The target is a PsbP C-terminal domain-containing protein from Flavobacteriaceae.

Target sequence: MKKIFLSIIVILLFNFSFSQDKLLTFEKNDYSINYPDTWKLDTSGQMDSEFILFSALTSNDEFRENINLVIQDLGEQKMTMPEFVKLSESQIKAYTSNGKVIESKGDNFSHSIVFSGFVANNDLKFKQLYFLKNNKIYVITFTALENSYDSYLKTGNEILNSFKLK

Starting nanobody, numbered sequentially along the chain: QVQLQESGGGLVQAGGSLRLSCKASGITVSDYNMTWYRQAPGKERELVALILTDGSTNTVDSVKGRFTISRDNVQNTVYLEMNNLKPEDTAVYYCNAQRGIGSPMYWGQGTQVTVSS

Backbone model:
Amino acid sequence: MKKIFLSIIVILLFNFSFSQDKLLTFEKNDYSINYPDTWKLDTSGQMDSEFILFSALTSNDEFRENINLVIQDLGEQKMTMPEFVKLSESQIKAYTSNGKVIESKGDNFSHSIVFSGFVANNDLKFKQLYFLKNNKIYVITFTALENSYDSYLKTGNEILNSFKLK
Amino acid sequence: QVQLQESGGGLVQAGGSLRLSCKASGITVSDYNMTWYRQAPGKERELVALILTDGSTNTVDSVKGRFTISRDNVQNTVYLEMNNLKPEDTAVYYCNAQRGIGSPMYWGQGTQVTVSS
């Protein structure tokens, strides 16, 4: 009698704990980022990126939500964060047919921008984080379908906010 | 290594014309959004004209009807034809290549355009 009741309780606790994703770390000399093991890491350099993290495929998902990192070497351009932000905002409006900056805030060393636009035959929504260090701007971009952005945003922000410069 | 080399700048009288060239290596210009920017002394860098990967073009209002961007895929070169130049067009002109939003930007060294009155 007592052993049966204890076994049922342990099974229920085990099932509740099993629902959480396991976090993985991608570590480089100059940065690190954490992501759920259900996301796929691509380091092939596609789209001239340092990496792309892809969401898990679902049966109804024609678009894979993703997070990429690009490192913009400023070289001799000597561009400040405010100048880079203005440039980026002008590009959003110029490269998309209906590009709209929704939120843009930051300082001389970091910036957060949320924008939307029609890109590659999709209505997309983006959240970018910019970090300036050692004459480079680290650009981390979360990309989703506009109609799916809010459903992925919690996971997207957890991944984005785990990014650390070393 | 990606390199963008601007040429064709110089000193010109107001109302004159110049043709800027941006020769690319390490990329194929038709795979990139190619953009001309300019920066006048003490001012921020501003977009002037662009040609997208699909060949569509756009120019800012201040140069519309005077400047034309084009692309030669055989020569792997982008051009900016500048007509009816004004003193306010005086700037360093930069070629920029970017595959898409969120991709790295590549810059040329710039070419000086000076328009005298």

All structures and binding effects here are computed predictions, not experimental findings.

## Mutant 1: Y32G+L52R

Problem: The binder's Tyr32, in CDR1, hydrogen-bonds to target Asp48, and its Leu52, in CDR2, rests on target Tyr95. What verdict would you give Y32G+L52R?

Solution: Favourable; predicted binding goes up, and this becomes the running best. Gly32 makes no lasting contact, but Arg52 keeps the packing and hydrogen-bonds to the backbone of target Ala94 and Tyr95. Those bonds, impossible for a leucine side chain, may explain the gain, though neither mutation is tested alone.

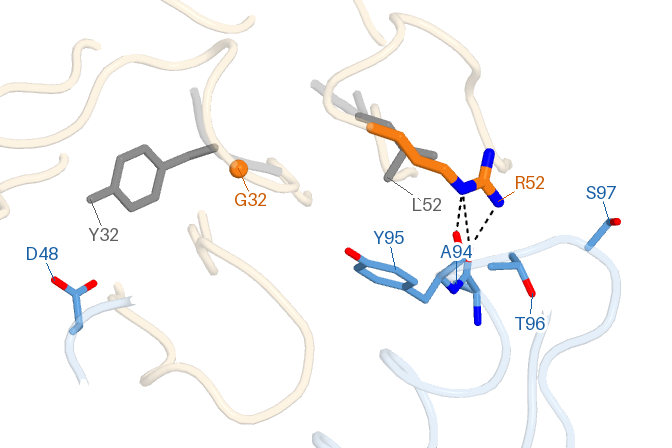
Y32G+L52R, with old side chains gray, new ones orange, and target residues including Asp48, Ala94 and Tyr95 blue. Here and below, any dashes link polar atoms that lie close in one sampled model; the discussion ignores those that don't recur across predictions.

## Mutant 2: G102V

Problem: Gly102, in the binder's CDR3, only grazes target Val70, Gln128, Val139 and Thr141. Would G102V hurt the binder's grip?

Solution: No, it is predicted to improve it, and the mutation is kept. Val102 sits against target Phe126 and Thr141, while binder Ile101 gains contact with target Ile92. Valine probably fills space that glycine leaves empty over the target's strands.

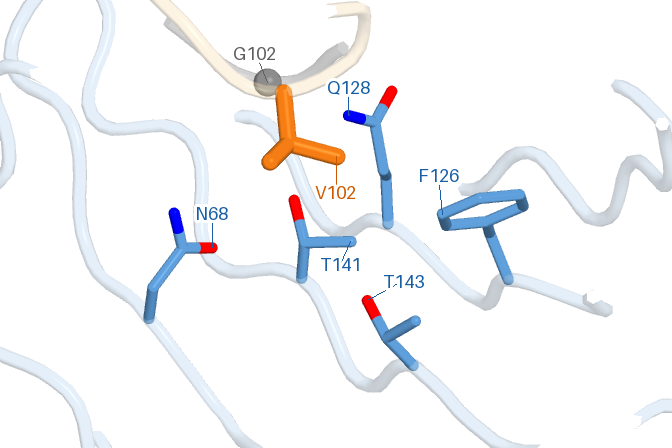
G102V beside target Asn68, Phe126 and Thr141.

## Mutant 3: I101V+M105V

Problem: In CDR3, Ile101 nestles among target Ile92, Tyr95, Phe115 and Phe126. Binder Met105 touches target Phe84 and bonds through its backbone to Gln72. Suppose I101V+M105V were present. Would this be a poorer binder?

Solution: Yes, a far poorer one by prediction, so the running best stands. Val101 retains only Phe115, and Val105 only the backbone bond. Both side chains seem too short for their hydrophobic partners, though their shares of the loss are unknown.

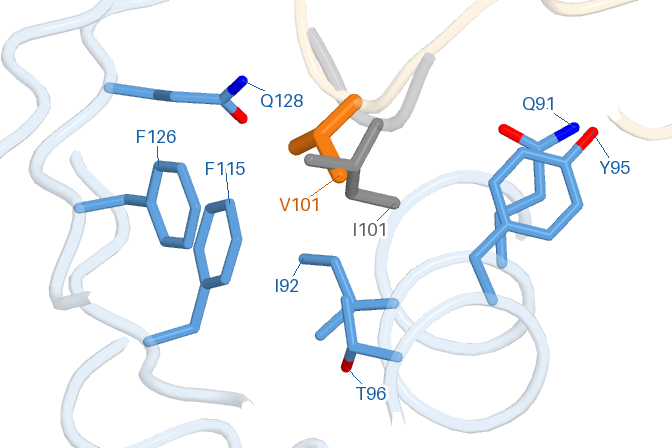
I101V among target Ile92, Tyr95, Phe115 and Phe126.

## Mutant 4: R52F+I101F

Problem: Binder Arg52 bonds to the target backbone and lies against Tyr95 and Thr96, while binder Ile101 occupies the hydrophobic patch around target Phe115. May I ask whether R52F+I101F is bad news for binding?

Solution: Yes, it is predicted to be bad news, and the pair is dropped. Phe52 touches target Tyr95 without the backbone bonds, a plausible cost. Phe101 keeps isoleucine's partners, but binder Thr35 loses its hydrogen bond to target Gln91.

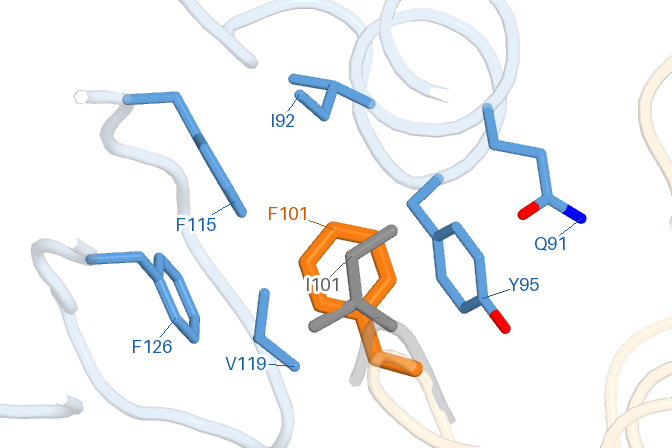
I101F with target Gln91, Ile92, Tyr95, Phe115 and Phe126.

## Mutant 5: N33T+G100A

Problem: Asn33 in CDR1 leans on target Tyr95, which Gly100 in CDR3 only brushes. Is the binder worse after N33T+G100A than the running best?

Solution: No, it is modelled to bind better, and both mutations carry forward. Thr33 still meets Tyr95, and Ala100 reaches target Met47. Binder Val102 adds contacts with target Met47 and Asn68, and binder Ile101 with target Gln91. Alanine may steady the loop as well as add packing, but Thr33 could also contribute.

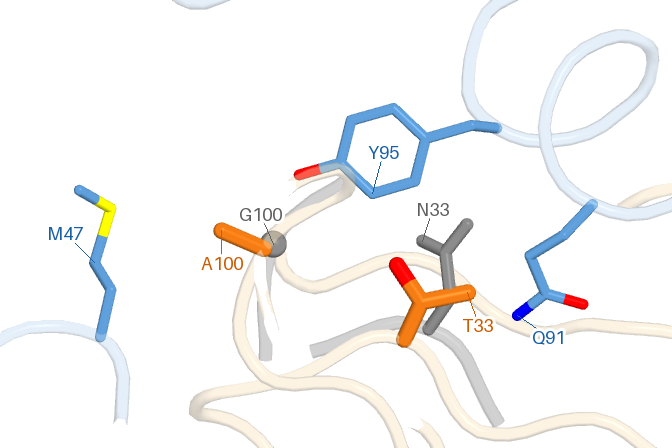
N33T+G100A near target Met47, Gln91 and Tyr95.

## Mutant 6: S103W

Problem: Ser103 in CDR3 hydrogen-bonds to the backbone of target Met47. What is your verdict on S103W?

Solution: Strongly unfavourable; predicted binding falls sharply, so serine stays. Trp103 reaches target Gln72, Phe84, Ser88 and Val139 and hydrogen-bonds to Tyr130. However, the serine's bond is gone, binder Ile101 leaves target Gln91 and Ile92, and binder Val102 leaves target Met47. The bulky ring apparently wins its contacts by unseating its neighbours.

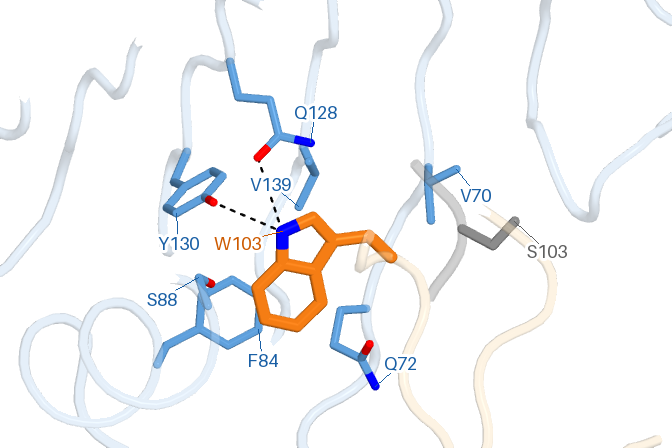
S103W with target Gln72, Phe84, Ser88 and Tyr130.

## Mutant 7: T35I+N96I

Problem: Thr35 in CDR1 and Asn96 in CDR3 both hydrogen-bond to Gln91 on a target helix. Would T35I+N96I loosen the binder's grip?

Solution: Yes, it is expected to weaken binding greatly, and neither mutation is kept. Ile35 hardly reaches Gln91, and Ile96 has no stable target contact. Isoleucine side chains cannot hydrogen-bond, so the glutamine's amide is probably left short of partners.

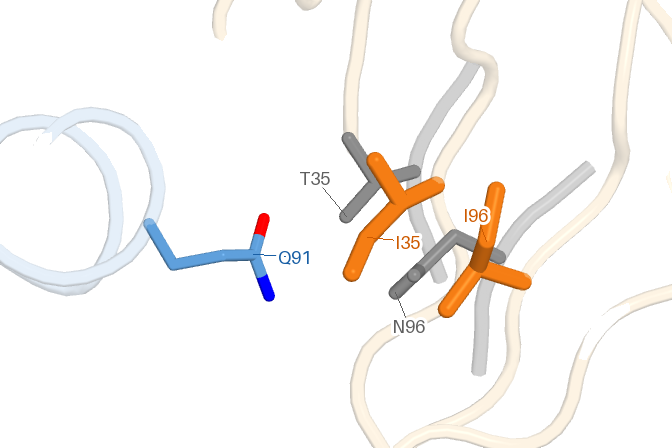
T35I+N96I around target Gln91.

## Mutant 8: V102L+P104R

Problem: In CDR3, Val102 contacts target Met47, Asn68, Phe126 and Thr141, while Pro104 rests on target Asp48 and Val70. Suppose the binder carried V102L+P104R. Would it bind more poorly?

Solution: Yes, predicted binding is poorer, and the running best is unchanged. Leu102 now touches target Ile92, Phe115 and Phe126, the very residues binder Ile101 loses, suggesting that leucine crowds out its neighbour. Arg104 keeps Asp48 but gives up Val70, which may also matter.

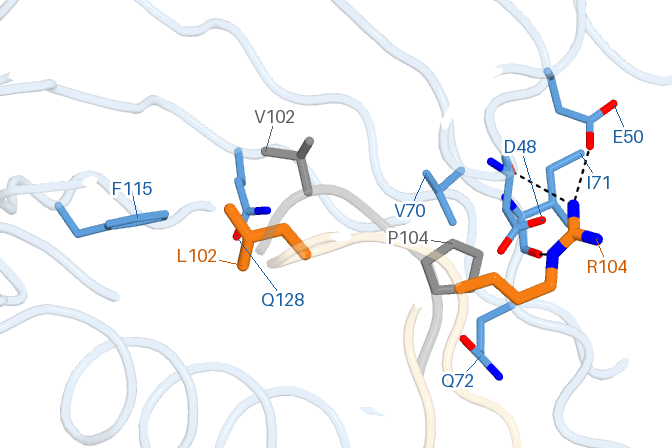
V102L+P104R with target Asp48, Val70 and Phe115.

## Mutant 9: R52P+R99Y

Problem: Binder Arg52 bonds to the backbone of target Ala94 and Tyr95, and Arg99 in CDR3 forms a salt bridge with target Asp48. May I ask if R52P+R99Y is bad news?

Solution: Yes, very bad news for predicted binding, so both arginines stay. Pro52 has no steady hold on the target, and Tyr99 touches Asp48 without pairing with its charge. Removing two polar anchors together likely explains the large drop.

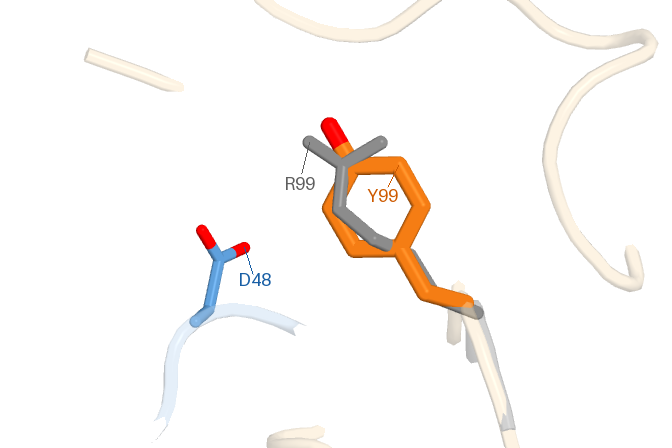
R99Y beside target Asp48.

## Mutant 10: R52N+Y106R

Problem: Binder Arg52 engages target Ala94, Tyr95 and Thr96, and Tyr106 in CDR3 hydrogen-bonds to target Asp48. Does R52N+Y106R bind worse than the running best?

Solution: No, it is predicted to bind about the same, and the running best is retained. Asn52 preserves a bond to the Tyr95 backbone, while Arg106 only skims Asp48 despite their opposite charges. Binder Leu47 and Asn58 gain contact with target Ala94. Position 52 may need a hydrogen-bond donor more than a charge.

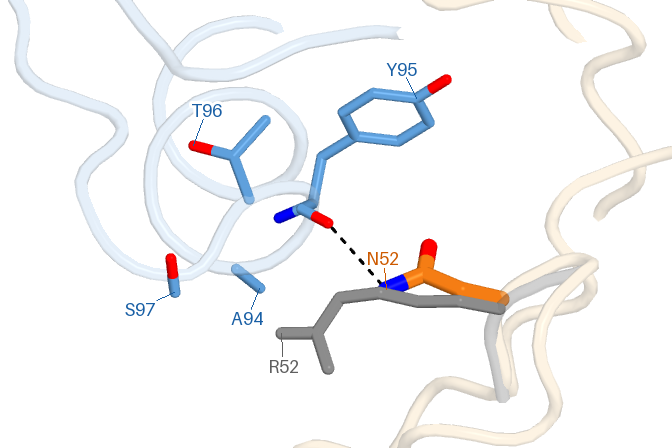
R52N near target Ala94, Tyr95 and Thr96.

## Mutant 11: I101Y

Problem: Binder Ile101 touches target Gln91, Ile92, Tyr95, Phe115 and Phe126, and its backbone bonds to Tyr95. How would you judge I101Y?

Solution: Unfavourable; computed binding goes down, and isoleucine stays. Tyr101 keeps the hydrophobic partners but loses the Gln91 contact and the backbone bond. As in the Phe101 mutant, binder Thr35 also stops bonding to Gln91, so an aromatic ring may be too bulky to fit cleanly.

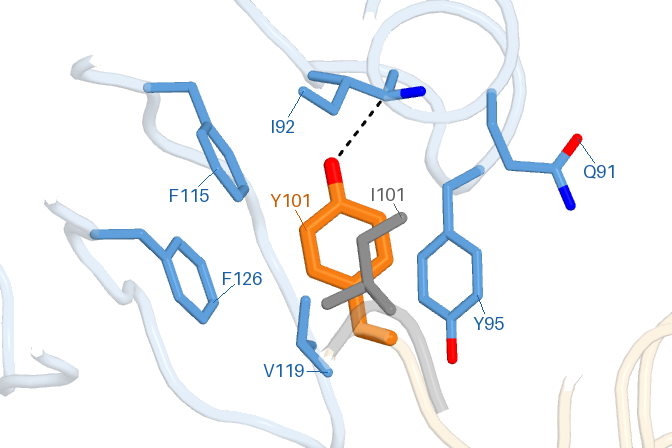
I101Y among target Gln91, Ile92, Tyr95, Phe115 and Phe126.

## Mutant 12: P104D

Problem: Binder Pro104 lies against target Asp48 and Val70. Would P104D hurt the binder's hold?

Solution: Yes, predicted binding is far weaker, and proline is kept. The complex cannot be modelled with confidence, so contacts offer no explanation. Aspartate might repel Asp48, and the loop might miss proline's rigidity.

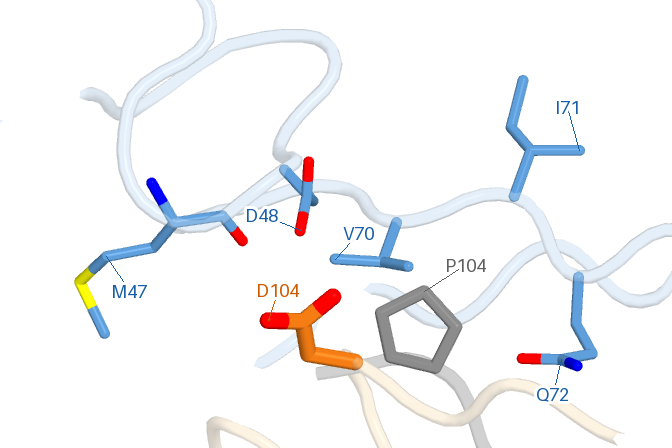
P104D with target Met47, Asp48 and Val70.

## Mutant 13: T35Y

Problem: Binder Thr35 hydrogen-bonds to target Gln91. Suppose T35Y were present. Would the nanobody become a poorer binder?

Solution: Yes, a poorer one in the prediction, so the mutation is set aside. Tyr35 presses against Gln91 without bonding, and binder Gln98 loses its own bond to that residue. New contacts with target Leu87, Ser88 and Ser90 elsewhere do not compensate. Tyrosine's hydroxyl probably sits too far out to replace threonine's.

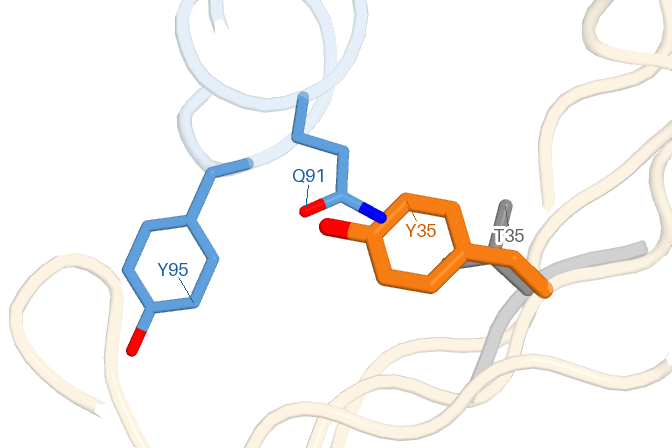
T35Y beside target Gln91 and Tyr95.

## Mutant 14: T35H+R99M

Problem: The binder's Thr35 bonds to target Gln91, and its Arg99 pairs with target Asp48. If you don't mind my asking, is T35H+R99M bad news?

Solution: Yes, modelled binding is much worse, and the pair is discarded. His35 merely rests on Gln91, and Met99 forms a backbone bond to target Tyr95 but no salt bridge. Framework packing against target Lys86, Leu87 and Ser90 also slips. The two lost polar links are the likely cause, though their effects cannot be separated.

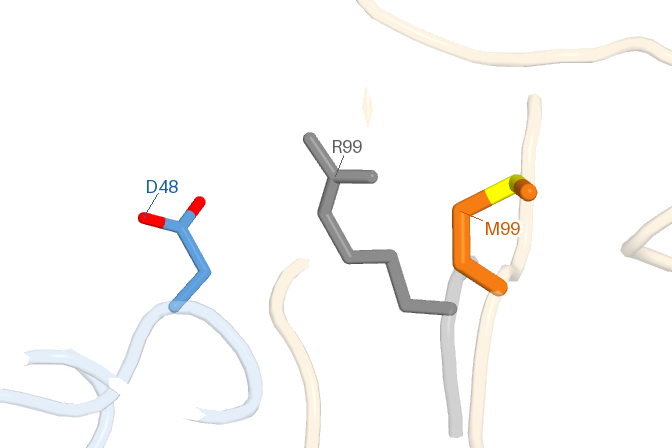
R99M next to target Asp48.

## Mutant 15: V102A+Y106W

Problem: Binder Val102 contacts target Met47, Asn68, Phe126 and Thr141, and binder Tyr106 bonds to target Asp48. Is the binder worse after V102A+Y106W than the running best?

Solution: Yes, it is predicted to bind worse, so neither mutation is adopted. Ala102 keeps only its backbone bond to Asn68 and contact with Thr141, and Trp106 touches Asp48 without a hydrogen bond. Alanine probably underfills the site, as glycine seems to, though the lost bond may count too.

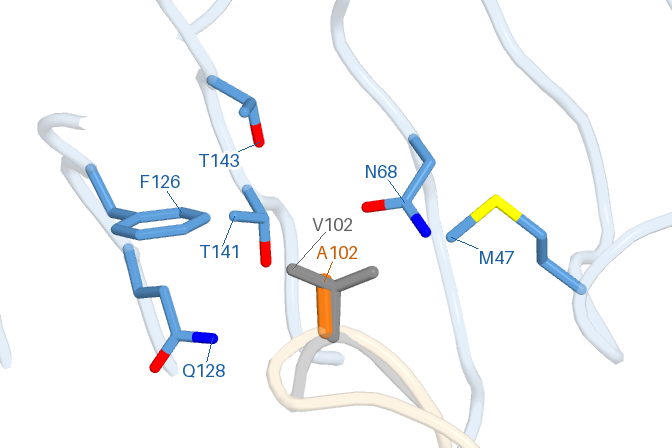
V102A with target Met47, Asn68, Phe126 and Thr141.

## What this target wants

The overall best is mutant 5, which carries Y32G+N33T+L52R+G100A+G102V. It is predicted to bind far better than the start, with a confidently modelled interface.

Final sequence: QVQLQESGGGLVQAGGSLRLSCKASGITVSDGTMTWYRQAPGKERELVALIRTDGSTNTVDSVKGRFTISRDNVQNTVYLEMNNLKPEDTAVYYCNAQRAIVSPMYWGQGTQVTVSS

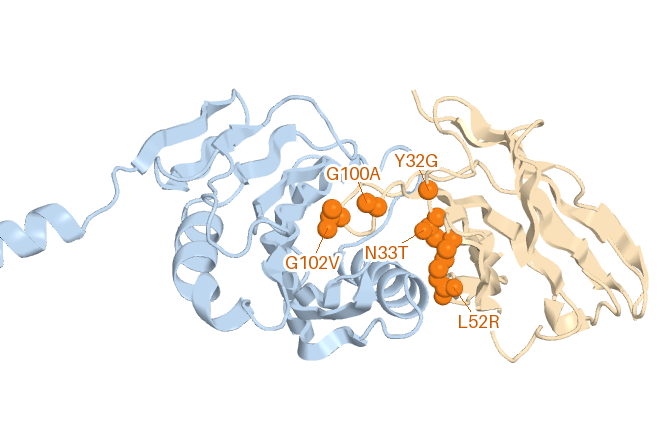
The final complex, with the target pale blue, the binder pale orange and the mutated side chains as orange spheres.

The predictions favour a closely fitted CDR3. The binder's Ile101 and Val102 put branched aliphatic side chains against target Ile92, Tyr95, Phe115, Phe126 and Thr141, and every mutant with a larger or smaller residue at either position fares worse. Around them, the preferred loop has small Ala100, small polar Ser103, rigid Pro104 and long, hydrophobic Met105.

They also favour keeping the polar anchors: binder Thr35, Tyr37, Asn96 and Gln98 around target Gln91, binder Arg99 against target Asp48, and a donor such as arginine or asparagine at binder position 52 for the target backbone. Framework Glu44, Arg45, Leu47 and Trp107 extend the interface but, like Tyr37, are untested.

Although paired mutations blur individual effects, the predictions argue against aromatic bulk at binder positions 35, 101 and 103, an acid at 104, and trading hydrogen bonds or the salt bridge for packing alone.